Mutational analysis of a nanobody against a predicted metal-binding protein

The target is a predicted metal-binding protein from Bacillota: MKNIAILTCLKANDVCTGASCLDAFYNKKGFFTQYTNDDTKLVAFWTCNGCDEVLLNNQEGLLEKLERILSVKTDIVHVGICTEIIDEQTHKKVLCPKIQEIVDFLQKNNIKVVFGTHK

The starting nanobody, numbered sequentially along its chain, is: QVQLQESGGGLVQPGGSLRLSCAASGFTSSAGIMSWVRQAPGEGREWVSSILTETGSTYYADSVKGRFTIARDNVKNTLYLLMDSLKSDDTAVYYCAKKELYGPYSDFEKYWGQGTQVTVSS

A model of the two together, with the target as the first chain:
Amino acid sequence: MKNIAILTCLKANDVCTGASCLDAFYNKKGFFTQYTNDDTKLVAFWTCNGCDEVLLNNQEGLLEKLERILSVKTDIVHVGICTEIIDEQTHKKVLCPKIQEIVDFLQKNNIKVVFGTHK
Amino acid sequence: QVQLQESGGGLVQPGGSLRLSCAASGFTSSAGIMSWVRQAPGEGREWVSSILTETGSTYYADSVKGRFTIARDNVKNTLYLLMDSLKSDDTAVYYCAKKELYGPYSDFEKYWGQGTQVTVSS
């Protein structure tokens, strides 16, 4: 049994229902094809707490999310492409700084990170 | 009975230092978040710092980063806040808080201490 979580961009929730990510997970498509011979469980579908938030300091909320991810014994986190932004200086796609902070935490705690879901 | 009790507050001059303590008792979970939160007169509560109990990872509000240090003594079950380079706008009641996670799918249970007053004045 592999405990899988999907991490997406909070701002993408304006238009994203998660349907493509969930379809890919359940049908072992895209970056989930590697689990064809594994039993898998989706233990979390979560986001960062914003990348340009000016209304509330939601650092406390992020810490609850991090603790939950550990507590559900997450093995692997798949990071959705919606977490990438365009660097204005280089015009290259880079990981959102807020998502990068989460990825750093996950890796320090021996949770594997895969960049990709349905694509 | 779950209890959090702060101590170590007081009156200090600008640039001074204080160490706050929070004794925790009655908690049975190893998973959780311990935090310091402050409230200035007439203001809402402001998150100051947290430590994840299982990992020891620490986090700070930008307003205190580099000046305050959060630490935990697991043997004494005591949370500390070391405050250096204190400013007048650090004046507030400081609360110790703990969020307990009793199961992987449970809600967090939040507990508060009663607060300790810190006053930074010349």

All structures and binding effects described here are computed, not measured.

The starting design serves as the first template. The Phe108Val mutation replaces a CDR3 ring that lies against Glu64 and Glu67 on a target helix. Predicted affinity falls far below that of the template. The mutant cannot be placed reliably on the target, so its contacts are unknown. Valine is probably too short to cover the two glutamates, and Phe108 stays.

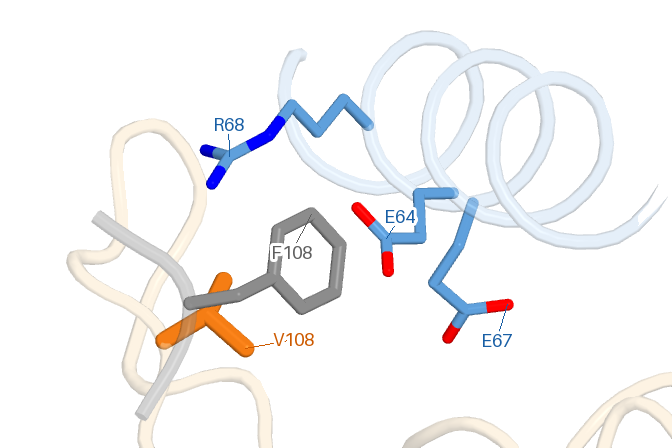
Phe108Val near target Glu64, Glu67 and Arg68, with the old side chain in gray, the new one in orange and target residues in blue. These views use one predicted model apiece and draw its polar contacts as dashes; the text follows the consensus of the predictions, so the two can differ.

In CDR2, Glu54Gln changes a residue whose negative charge sits close to that of target Glu67. This mutant should bind more tightly than the template. Gln54 hydrogen-bonds to Glu67 through both its backbone and its side chain, bonds to target Ser71, and rests against Glu67 and Leu70. Removing the repulsion probably lets the loop settle onto the helix. The mutant becomes the template.

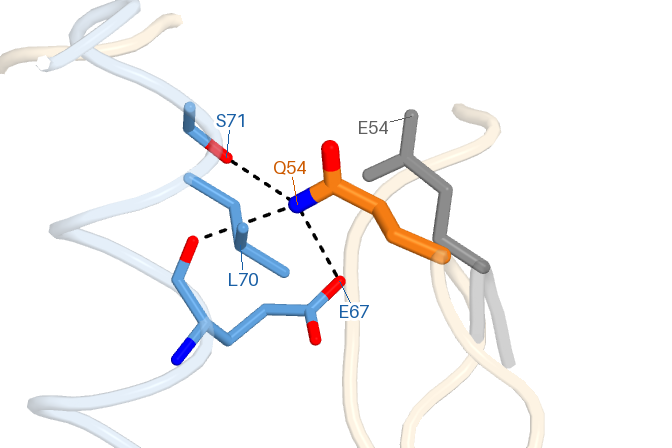
Glu54Gln with target Glu67, Leu70 and Ser71.

Thr53Leu alters the neighboring CDR2 residue, which only grazes target Glu67. The predicted consequence is stronger binding. Leu53 has the same marginal contact, so the contacts do not explain the gain. The mutation is carried forward.

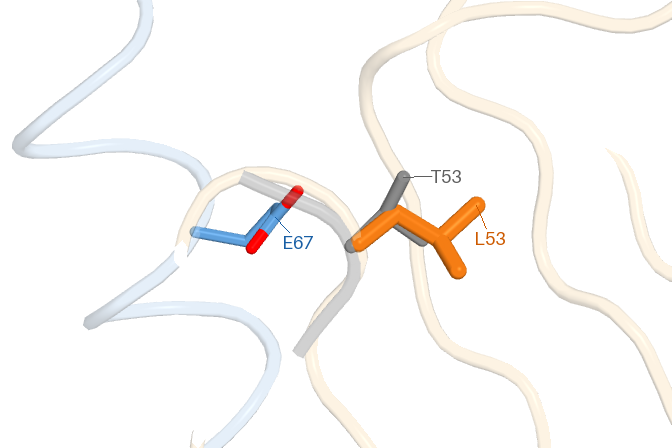
Thr53Leu beside target Glu67.

The next mutant combines Gln54Asp with Tyr105Arg. In the template, Gln54 engages target Glu67, Leu70 and Ser71, while Tyr105 in CDR3 leans on target Val72. The prediction for this pair is a large loss of binding. No dependable complex emerges, and the template is kept. Aspartate returns a negative charge to the vicinity of Glu67, and arginine puts a charge beside a nonpolar valine; either or both could be responsible.

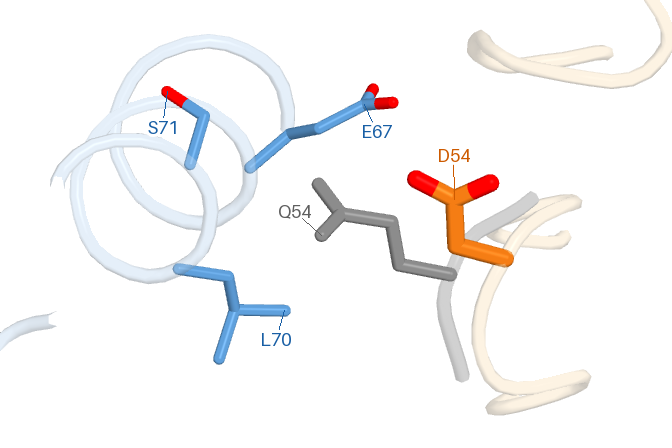
Gln54Asp with target Glu67, Leu70 and Ser71.

Gly32Tyr and Lys99Arg are also made together. The backbone of Gly32 in CDR1 hydrogen-bonds to target Glu67, and Lys99 in CDR3 lies along target Glu64 and forms a salt bridge with it. Computed binding moves sharply downward. The mutant's position on the target is uncertain. A tyrosine may not fit where glycine approaches so closely, or the bulkier arginine may disturb the salt bridge, but the effects cannot be separated. Neither mutation is kept.

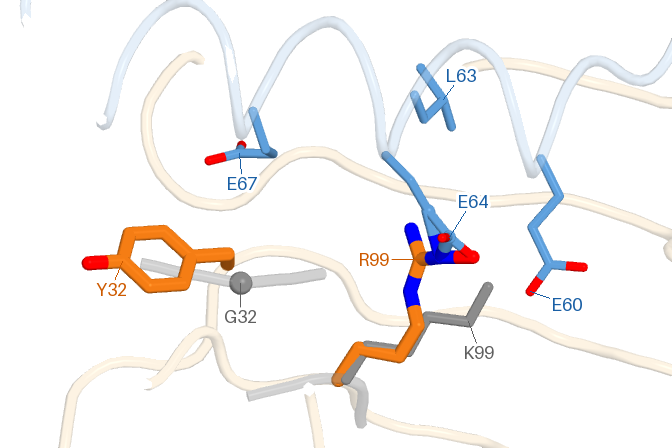
Gly32Tyr and Lys99Arg with target Glu60, Leu63, Glu64 and Glu67.

Gln54Arg replaces the amide that bonds to target Glu67 and Ser71 with a positively charged group. When it is introduced into the template, predicted binding declines. Arg54 forms a salt bridge with Glu67 and still touches Leu70, but the glutamine's hydrogen bonds are gone, including the one from its backbone. Binder Leu52 also loses target Leu66, and binder Thr55 loses target Phe105. The long side chain seems to displace CDR2 at a cost the salt bridge does not repay, and Gln54 remains.

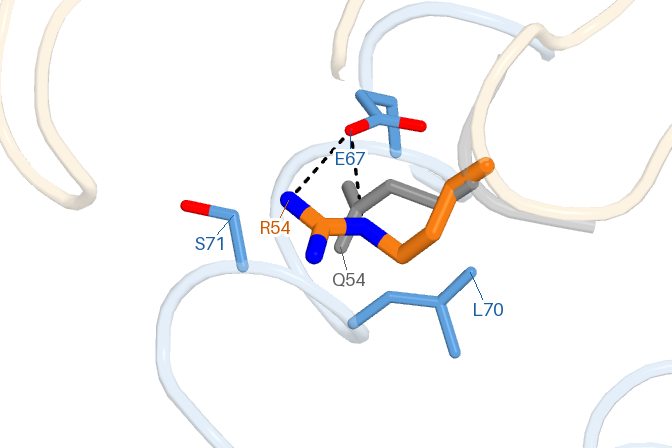
Gln54Arg with target Glu67, Leu70 and Ser71.

Tyr59Arg exchanges a CDR2 ring that rests on target Leu63. Modelled affinity is greatly diminished relative to the template. The arginine still touches Leu63, lies against and hydrogen-bonds to target Gln59, and forms a salt bridge with target Glu101. However, binder Leu52 shifts from target Leu63 and Leu66 to Glu67, and binder Gln54 loses its backbone bond to Glu67. The new polar contacts apparently cannot make up for the disrupted nonpolar packing, and Tyr59 is retained.

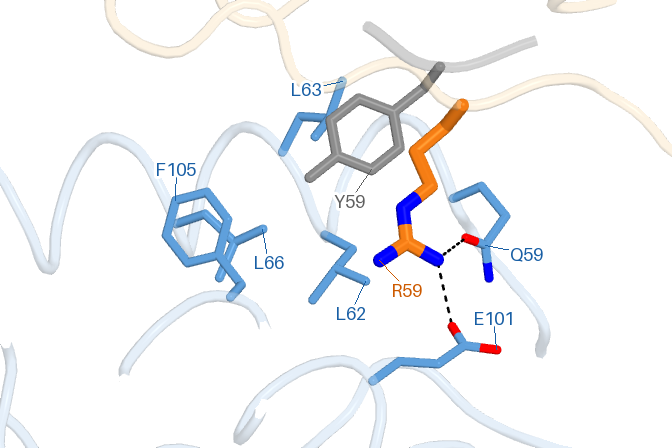
Tyr59Arg with target Gln59, Leu63, Leu66, Glu101 and Phe105.

Tyr105Phe removes the hydroxyl from the CDR3 ring that contacts target Val72. The mutant should bind about as well as the template. Phenylalanine keeps the Val72 contact, which suggests that the ring matters more than its hydroxyl. The template is unchanged.

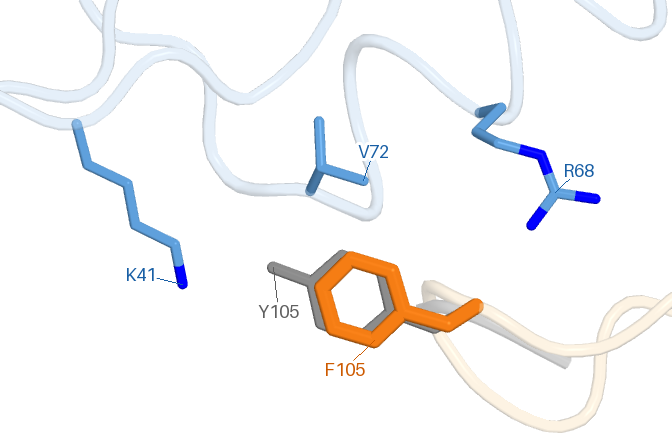
Tyr105Phe with target Lys41, Arg68 and Val72.

Phe108Tyr adds a hydroxyl to the ring lying against target Glu64 and Glu67. The expected consequence is weaker binding. Tyr108 keeps that packing and hydrogen-bonds to Glu67 and to the backbone of target Glu64 and Arg68. Binder Ile33 also reaches Glu67, and binder Lys110 pairs with target Glu60. In CDR2, however, Leu52 parts from target Leu66, and the bonds between Gln54 and Glu67 that involve either backbone are lost. Accommodating the hydroxyl may shift the binder at the expense of CDR2, and the mutation is dropped.

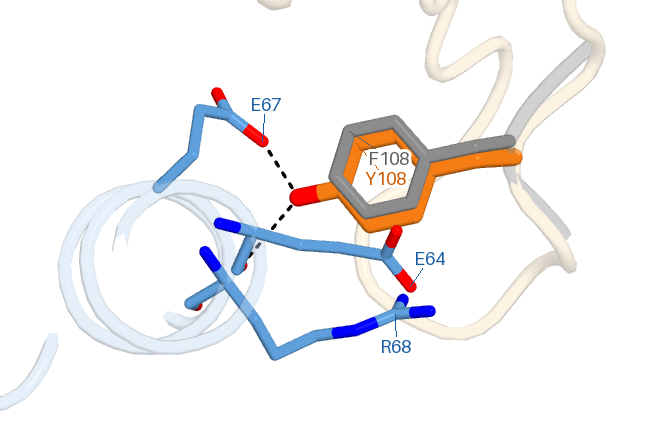
Phe108Tyr with target Glu64, Glu67 and Arg68.

Leu53Tyr is paired with Thr55Gln in CDR2, where Leu53 scarcely meets target Glu67 and Thr55 sits against target Phe105. The prediction for this mutant is a loss of binding. Tyr53 remains peripheral, Gln55 leaves Phe105 for target Lys108 and Asn109, and binder Leu52 no longer reaches target Leu66. Poorer coverage of the nonpolar patch is a plausible cause, though neither mutation can be blamed alone. The template stands.

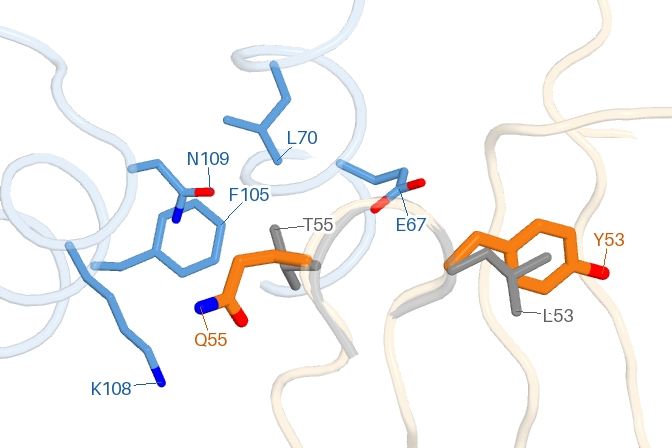
Leu53Tyr and Thr55Gln with target Glu67, Phe105, Lys108 and Asn109.

Pro104Val changes a CDR3 residue that fits against target Ser71 and Val72 and hydrogen-bonds through its backbone to target Arg68. Predicted binding drops steeply. Valine keeps the Arg68 bond and the Val72 contact but loses Ser71. The contact of binder Leu52 with target Leu66 and the backbone bond from binder Gln54 to target Glu67 also disappear. Proline's rigid ring probably holds CDR3 in a shape that helps seat the whole binder, and it is kept.

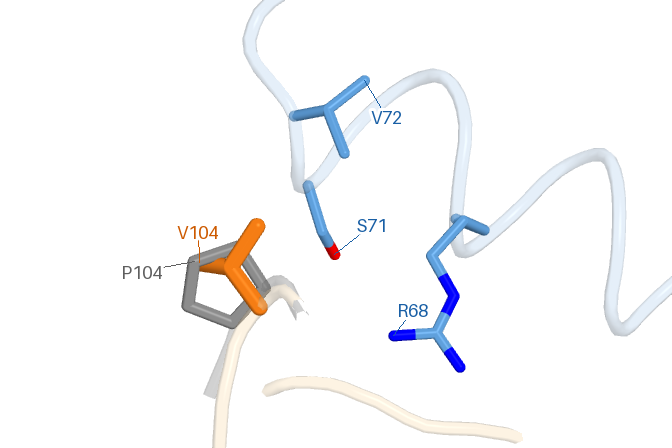
Pro104Val with target Arg68, Ser71 and Val72.

Leu52Trp enlarges the CDR2 side chain that sits among target Leu63, Leu66 and Phe105. When it enters the template, computed binding declines severely. No reliable binding geometry is obtained. The indole is likely too large for a patch that accommodates leucine, and Leu52 stays.

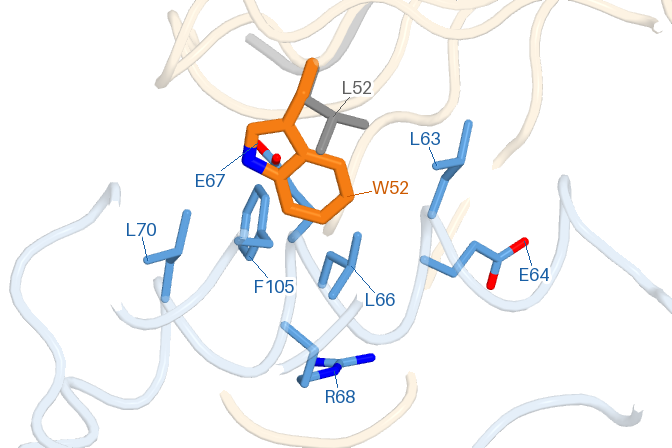
Leu52Trp, laid onto the template's pose, with target Leu63, Leu66, Glu67, Leu70 and Phe105.

Thr55Ser and Asp107Pro are introduced together. Thr55 in CDR2 touches target Phe105, and Asp107 in CDR3 only brushes target Arg68. Predicted affinity improves over the template. Ser55 keeps the Phe105 contact, Pro107 stays at the margin of Arg68, and binder Ile33 now also reaches target Glu67. Proline may stiffen CDR3 or usefully remove a charge facing an acidic helix, and serine may fit more easily, but neither mutation is tested alone. Both pass into the template.

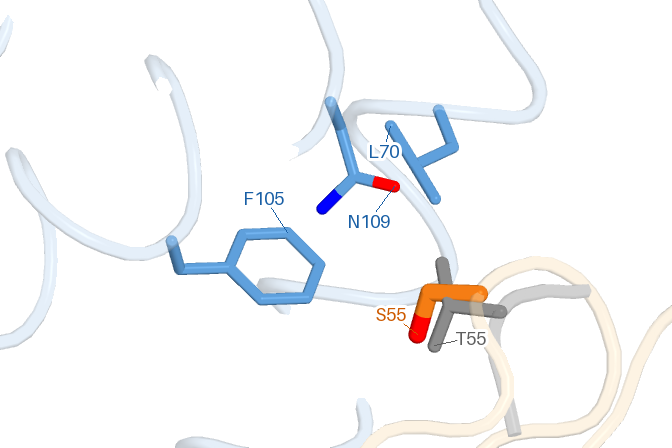
Thr55Ser with target Leu70, Phe105 and Asn109.

Ile33Arg replaces the CDR1 residue that now lies across target Leu63, Glu64 and Glu67. This mutant should bind far more weakly than the template. Its placement is too uncertain to assign contacts. Despite the nearby glutamates, the site probably suits a compact nonpolar side chain better than a long charged one. Ile33 is retained.

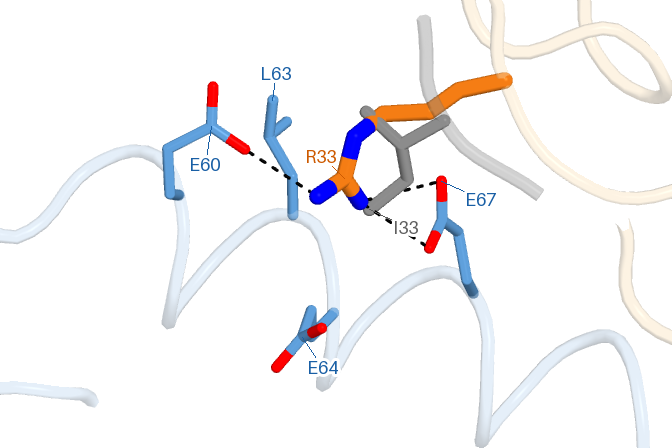
Ile33Arg with target Glu60, Leu63, Glu64 and Glu67.

Gln54Ile is combined with Ser106Glu. Gln54 bonds to target Glu67 and Ser71 and touches Leu70, while the backbone of Ser106 in CDR3 bonds to target Arg68. The expected consequence is essentially preserved binding. Ile54 gives up the side-chain hydrogen bonds but keeps the backbone bond to Glu67 and fits against Glu67, Leu70 and Ser71. Glu106 keeps the backbone bond to Arg68 without adding a salt bridge. A neutral, well-packed residue may therefore suffice at position 54, although the two mutations could offset each other. Neither is adopted.

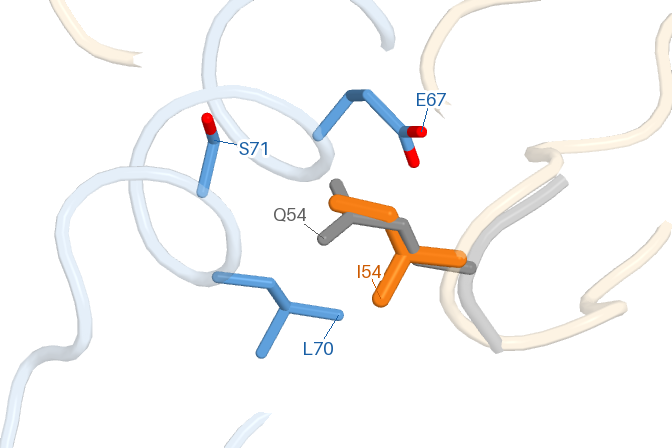
Gln54Ile with target Glu67, Leu70 and Ser71.

The best design of the series carries Thr53Leu, Glu54Gln, Thr55Ser and Asp107Pro. It is predicted to bind far better than the starting nanobody, and its interface is modelled with confidence. Its sequence is: QVQLQESGGGLVQPGGSLRLSCAASGFTSSAGIMSWVRQAPGEGREWVSSILLQSGSTYYADSVKGRFTIARDNVKNTLYLLMDSLKSDDTAVYYCAKKELYGPYSPFEKYWGQGTQVTVSS

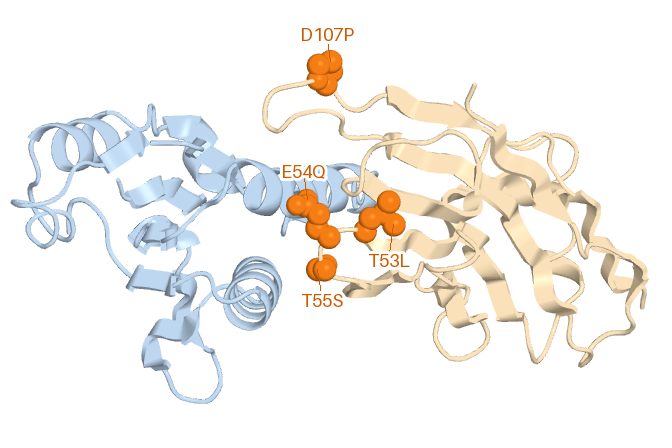
The final complex, with the target in pale blue, the binder in pale orange and the side chains that differ from the start as orange spheres.

The predictions favor a binder that fits closely along the target helix from Gln59 to Val72, centered on Glu67, and also covers target Phe105. Although the helix is rich in glutamate, much of the interface rests on nonpolar binder residues: a compact Ile33 across Leu63, Glu64 and Glu67, a medium-sized Leu52 among Leu63, Leu66 and Phe105, an aromatic Tyr59 on Leu63, and Phe108, without a hydroxyl, over Glu64 and Glu67. Near target Val72, the models favor proline at binder position 104 and accept either tyrosine or phenylalanine at 105. Binder position 54 does best with a neutral side chain that lies against Glu67 and Leu70 and preserves the backbone bond to Glu67.

The best design also keeps Gly32 close to the helix, framework Trp47 against target Gln59 and Glu60, and Lys99 paired with target Glu64. It has leucine at 53, a small residue at 55 and proline at 107, the last two supported only as a pair. The predictions argue against a charge of either sign at binder position 54, arginine at 33 or 59, tryptophan at 52, and valine at 104 or 108. They also disfavor added hydrogen bonds or salt bridges that come at the cost of the close fit of CDR2.